Engineer: The target is a bacterial DUF4326 domain-containing protein: MPKRVQLKRTKGWKKPPECVVVARPTVFGNPWSLKDATASGLFTPEGAAEICVNEFRAWLTRDQSLPICRESEILVRLKSRRDELLKHLPELKGRDLACWCPEGSPCHADVLLEMANRE

The starting binder is a nanobody: QVQLQESGGGLVQAGGSLRLSCAASGSIFNIRNTGWYRQAPGKQRELLASIYSTGYIHYADSVKDRFTISRDNAKNTVYLQINSLKPEDTAVYYCNSVALYGPWDYDVYWGQGTQVTVSS

Folding the sequences together gives this model.
């Protein structure tokens, strides 16, 4: 069963060879960064992380809410980036996904695991 | 322009309760991500509770057993129920809303505050 793997910088740690990195700056990165969300005043790191993942999910699925960006250039950029991500999504099927998010914290990798392994 | 208005404050005896309201005016955004803060004279503003568009809720440890945050989207209002009040809860209570329109595109709104005074 494909799972989430936390990237680490500690001495001696190595990424499993079959694991795919989905952190920025890869095509699979979440445009809604935790750094920007906390700088916007979103109260707690945990709540800000929830928002970032929720916006990422909505962006990829179009089932709940789409980004309501007020600038047309940002909308074009997000649409282009979304199309590129979806083009490569099949490459993630059956693969463990690596990101920096702490274990147990909300992470966009969970969205990618769900989407890449659906039938 | 979005304006936030707090109400429900007042003078209450220790052990009492109040329900604070934060109502948003304006048409472009509701209260999707709202926090309640308080500030007593000579102290820094402190976060008490927050409610997010996802439904995630956070409480500061100092109040988590006594305060309850809730939201009524139809009324564009967030509530803070504050129970078992103590004199040290005396402060001006503020609501704050953060509208996130997209990556790098957000607005921050603050209300004017409502005074809560708890007598012993």
């Amino acid at each position: 069963m494909p799972k989430r793997v936390q990237l680490k910088r500690t001495k001696g740690w190595k990424k499993p060879p079959e694991c795919v990195v989905v952190a920025r700056p890869t095509v699979f990165g979440n445009p809604w960064s935790l750094k920007d969300a906390t700088a916007s005043g979103l109260f707690t790191p945990e709540g800000a992380a929830e928002i970032c993942v929720n916006e990422f999910r909505a962006w990829l699925t179009r089932d709940q809410s789409l980004p309501i960006c007020r600038e047309s250039e940002i909308l074009v950029r997000l649409k282009s980036r979304r199309d590129e991500l979806l083009k490569h999504l099949p490459e993630l099927k059956g693969r463990d996904l690596a990101c920096w998010c702490p274990e147990g914290s909300p992470c966009h990798a969970d969205v990618l695991l769900e989407m890449a392994n659906r039938e | 322009q979005v304006q936030l208005q707090e109400s429900g404050g007042g003078l209450v005896q220790a052990g009492g309760s109040l329900r604070l309201s934060c109502a948003a005016s304006g048409s472009i955004f509701n209260i999707r991500n709202t926090g309640w803060y308080r500030q007593a004279p000579g102290k820094q503003r402190e976060l008490l509770a927050s409610i997010y568009s996802t439904g995630y809720i956070h409480y500061a440890d100092s109040v988590k057993d006594r305060f309850t945050i809730s939201r009524d989207n139809a009324k564009n209002t967030v509530y803070l129920q504050i129970n078992s009040l103590k004199p040290e809860d005396t402060a001006v209570y503020y609501c704050n809303s953060v509208a996130l329109y997209g990556p790098w595109d957000y607005d921050v709104y603050w209300g004017q505050g409502t005074q809560v005074t708890v007598s012993s």

Where do they meet?

Analyst: Across helices and loops that include target P31, W32, L42, F43, I51, E55 and R70. All structures and binding outcomes here are computed, not measured. Numbering is sequential along each chain. Replacements are in the binder, and the residues they touch are the target's.

Engineer: What about N to Y at position 30, Y to L at 56 and P to E at 103?

Analyst: N30 has no stable contact, Y56 touches E46, G47 and E50, and P103, in CDR3, meets P31, W32 and L78. Predicted binding is stronger, making this the baseline. The pose shifts, with Y30 unengaged and L56 making little contact. E103 forms a backbone hydrogen bond with P31 and salt bridges with R77 and R81, though no replacement can be credited alone.

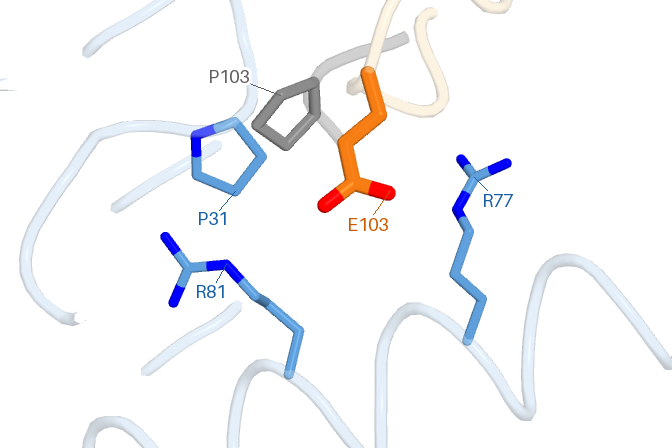
P to E at position 103, old side chain gray and new orange, with target P31, R77 and R81 in blue. Only one of the repeated predictions is pictured each time, with dashes for its possible hydrogen bonds; some don't hold up in repeat predictions, and the text doesn't count them.

Engineer: E to P at position 103 and V to N at 108?

Analyst: E103 holds those salt bridges, and V108 grazes S40. Predicted affinity decreases. N108 still grazes S40, while proline keeps only P31. The lost bridges may matter in this pose.

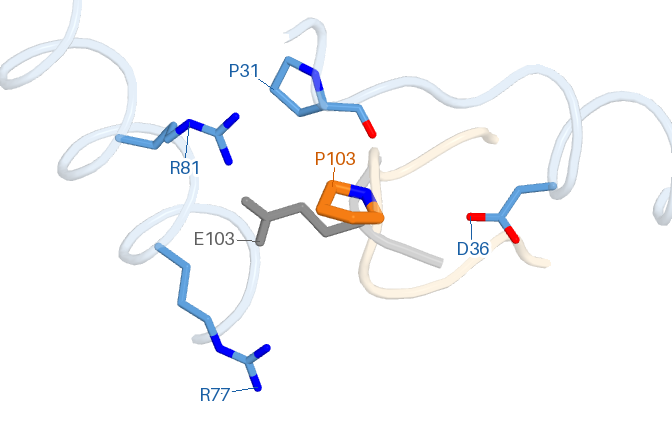
E to P at position 103, with target P31, R77 and R81.

Engineer: F to L at position 29, L to Y at 56 and D to E at 107?

Analyst: F29 touches P67, L56 grazes G47 and E50, and D107 pairs with R70. Predicted binding is about unchanged, so the baseline stays. L29 and E107 disengage, perhaps offset by new packing, including Y56 against G47.

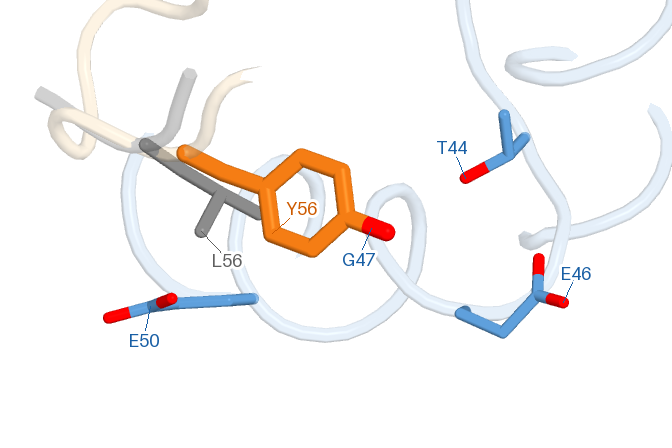
L to Y at position 56, with target E46, G47 and E50.

Engineer: I to V at position 28, G to A at 35 and Y to Q at 101?

Analyst: I28 grazes P67, G35 grazes L42, and Y101 touches I74 and hydrogen-bonds through its backbone to R77. The predicted loss is large, leaving no reliable pose. Losing the aromatic ring may contribute.

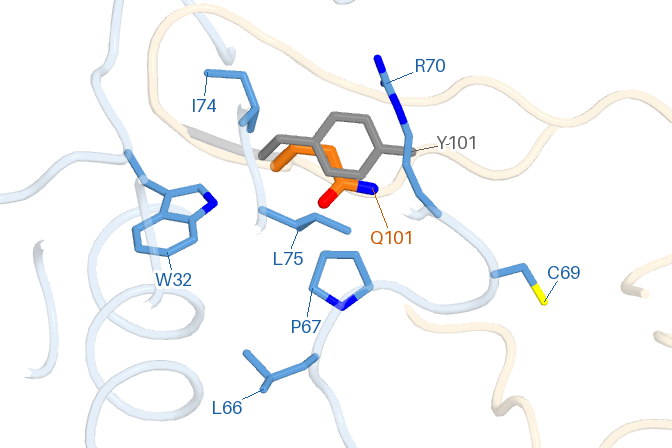
Y to Q at position 101, with target R70 and I74.

Engineer: Y to G at position 52 and Y to D at 101?

Analyst: Y52, in CDR2, lies against F43, G47 and I51 and hydrogen-bonds to the L42 and T44 backbones; Y101 touches I74. Predicted binding is far weaker. The binder has no dependable placement, plausibly because both rings are gone.

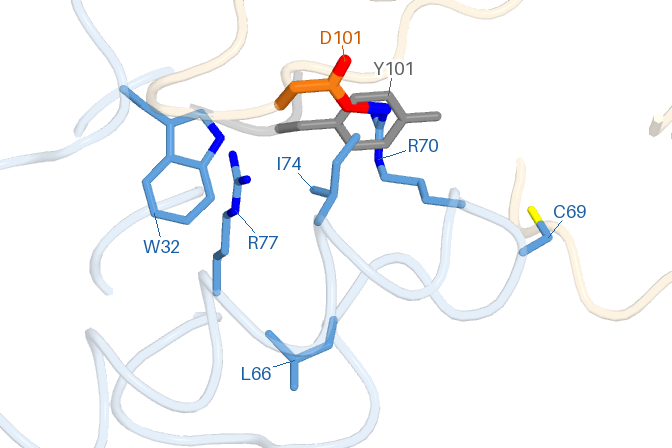
Y to D at position 101, with target I74 and R77.

Engineer: T to H at position 34 and Y to F at 106?

Analyst: T34 grazes L42, while Y106 touches A39 and S40 and hydrogen-bonds to A39's backbone. Predicted affinity holds roughly steady, and the baseline stays. Both keep their neighbours, and the lost hydroxyl bond seems dispensable.

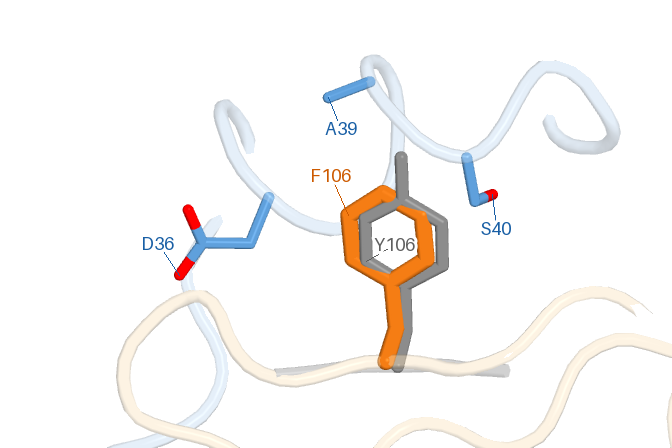
Y to F at position 106, with target A39 and S40.

Engineer: V to W at position 98?

Analyst: V98 sits against S40, L42 and F43. The modelled interface deteriorates sharply, with no credible pose. Tryptophan is probably too bulky for this patch.

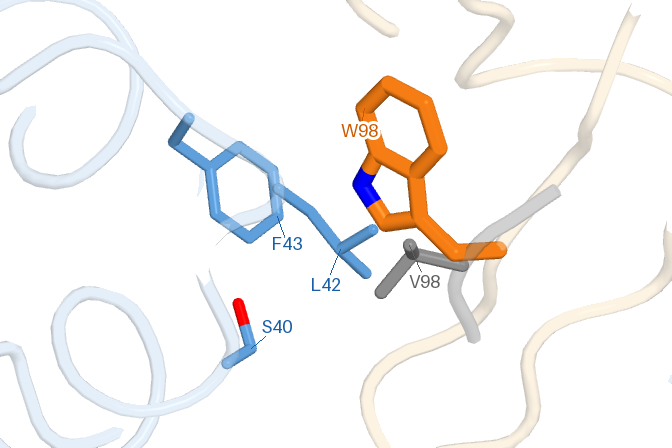
V to W at position 98, with target S40, L42 and F43.

Engineer: Y to I at position 30, S to W at 50 and V to I at 98?

Analyst: Y30 is unengaged, while S50 and V98 both touch L42. This trial brings a large predicted loss and an uncertain pose. Two larger side chains may crowd target L42.

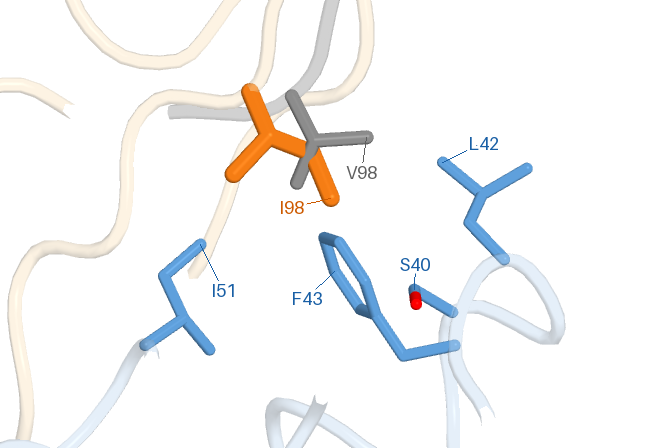
V to I at position 98, with target L42 and F43.

Engineer: F to L at position 29 and E to P at 103?

Analyst: F29 touches P67, and E103 engages P31, R77 and R81. Predicted affinity increases, giving a new baseline. The pose shifts: L29 has no stable contact, and P103 nestles against nonpolar P31, W32 and L78. Each replacement appears earlier without a gain, so their value seems to depend on the accompanying changes.

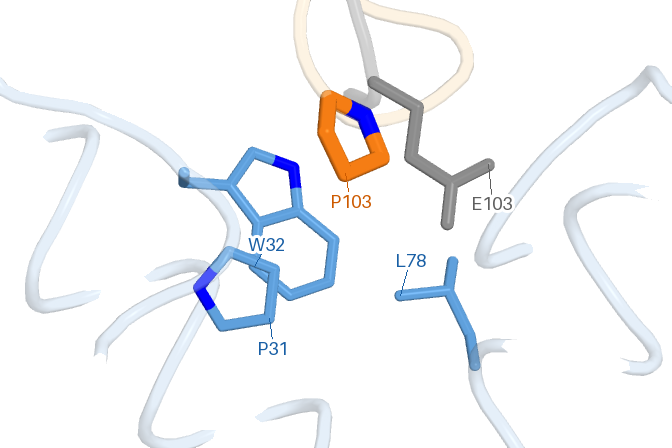
E to P at position 103, with target P31, W32 and L78.

Engineer: Y to W at position 101, P to G at 103 and Y to F at 106?

Analyst: Y101 shares a backbone hydrogen bond with R70, P103 fills that nonpolar patch, and Y106 touches L42 and F43. Predicted binding is weaker. In a shifted pose, W101 meets P67 and I74, G103 bonds to P31's backbone, and F106 moves to D36, A39 and S40. Lost hydrophobic packing may be responsible.

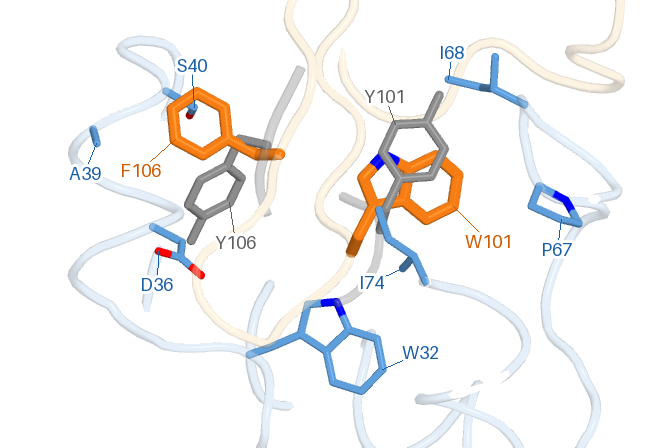
Y to W at position 101 and Y to F at 106, with target A39, S40, P67 and I74.

Engineer: N to E at position 33, L to Y at 56 and V to Y at 98?

Analyst: N33 and V98 engage L42 and F43, while L56 touches E46 and E50. Predicted affinity decreases steeply, and no trustworthy pose emerges. Bulk at position 98 is again a suspect.

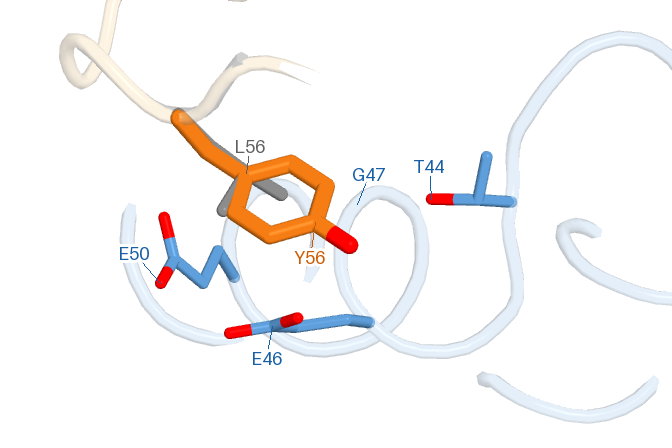
L to Y at position 56, with target E46 and E50.

Engineer: D to E at position 107?

Analyst: D107 forms a salt bridge with R70. The modelled interface improves, and this becomes the baseline. E107 keeps the bridge, and binder Y30 now touches R70 too. The longer side chain may suit this pose, although it finds no steady partner in the earlier one.

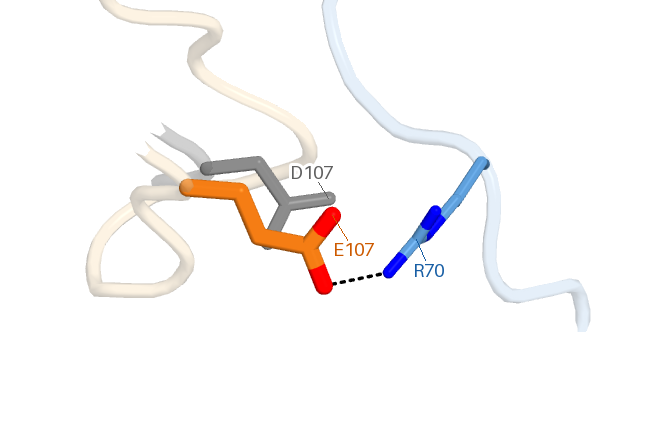
D to E at position 107, with target R70.

Engineer: Y to F at position 52 and L to Q at 100?

Analyst: Y52 hydrogen-bonds to T44's backbone, and L100 touches E55. The result is a predicted loss. F52 keeps the ring contacts without that bond, Q100 makes only glancing contact, and binder N33 loses its bond to target L42. The hydroxyl may matter, but this trial does not isolate it.

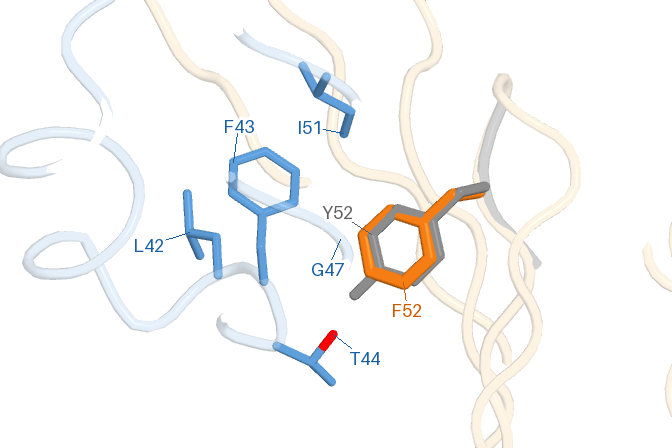
Y to F at position 52, with target F43, T44 and I51.

Engineer: Y to W at position 30 and Y to Q at 52?

Analyst: Y30 touches P67 and R70; Y52 engages F43, T44, G47 and I51. Predicted binding is much weaker, with the pose unresolved. Glutamine probably cannot reproduce the ring's packing.

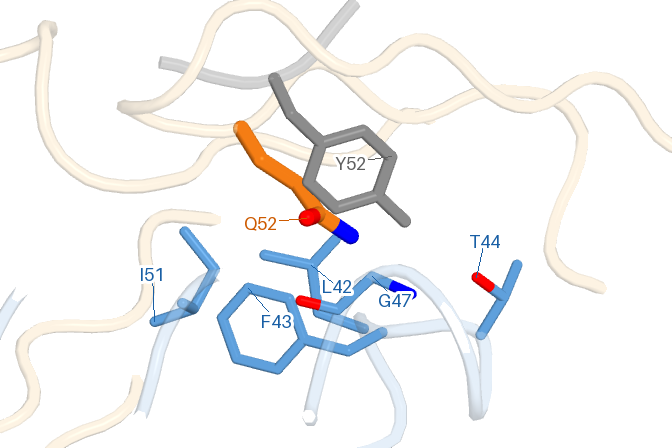
Y to Q at position 52, with target F43, G47 and I51.

Engineer: R to K at position 32, G to Y at 102 and P to S at 103?

Analyst: R32, in CDR1, pairs with E55 and bonds to P67's backbone. G102 grazes W32, I68 and C69, and P103 occupies its patch. A large predicted loss follows. Without a reliable pose, contacts cannot identify the cause.

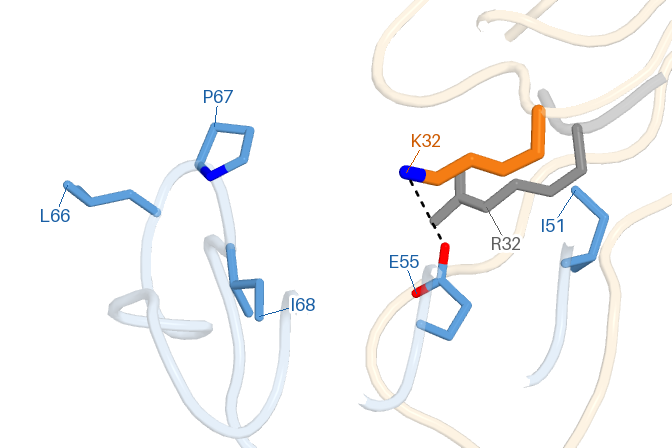
R to K at position 32, with target E55 and P67.

Engineer: L to F at position 29, G to E at 102 and P to F at 103?

Analyst: L29 now touches P67, while G102 and P103 border W32. The modelled interface deteriorates badly, leaving no clear placement. This stretch of CDR3 may need the backbone shapes that glycine and proline favor.

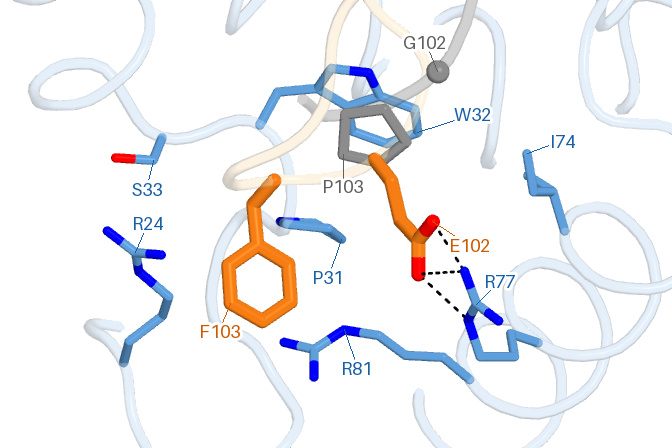
G to E at position 102 and P to F at 103, with target P31 and W32.

Engineer: L to M at position 29, N to Q at 33 and P to K at 103?

Analyst: L29 touches P67, N33 engages L42 and F43, and P103 meets P31, W32 and L78. Predicted affinity decreases greatly. Q33 preserves its contacts, M29 only grazes S65 and L66, and K103 keeps just P31. Lost packing at 29 and 103 may explain it.

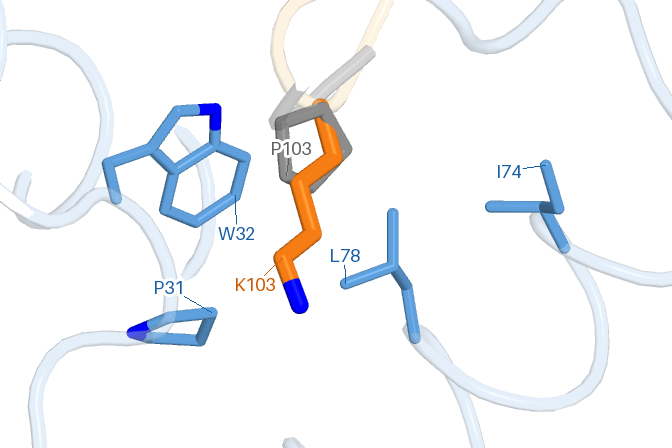
P to K at position 103, with target P31, W32 and L78.

Engineer: Which design is best overall?

Analyst: The one carrying F to L at position 29, N to Y at 30, Y to L at 56 and D to E at 107. Its interface is confidently modelled, and predicted binding is far stronger than at the start: QVQLQESGGGLVQAGGSLRLSCAASGSILYIRNTGWYRQAPGKQRELLASIYSTGLIHYADSVKDRFTISRDNAKNTVYLQINSLKPEDTAVYYCNSVALYGPWDYEVYWGQGTQVTVSS

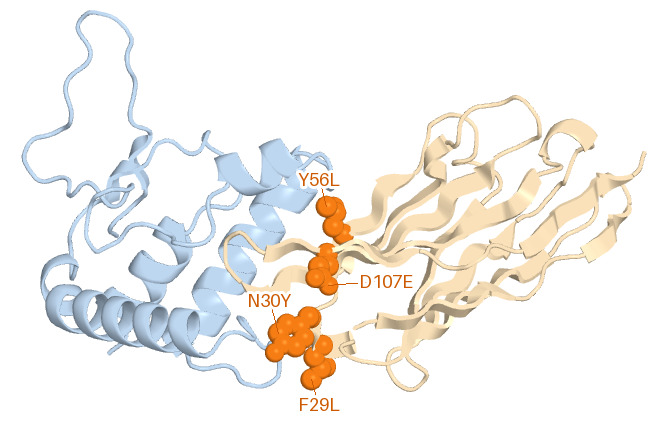
The final complex, target pale blue and binder pale orange, with changed side chains as orange spheres.

Engineer: What does this target want from a binder?

Analyst: Around target L42 and F43, the predictions favor tyrosine at binder position 52, for packing and hydrogen bonding, and compact valine at 98. They favor arginine at 32 for target E55, and tyrosines at 30 and 101 with acidic residues at 105 and 107 around target R70, preferably glutamate at 107. In the final pose, glycine at 102 and proline at 103 suit the patch around target W32.

They disfavor bulk at 98. Less certainly, because those replacements come in groups, they also disfavor removing the rings at 52 and 101 or enlarging 50 and 102.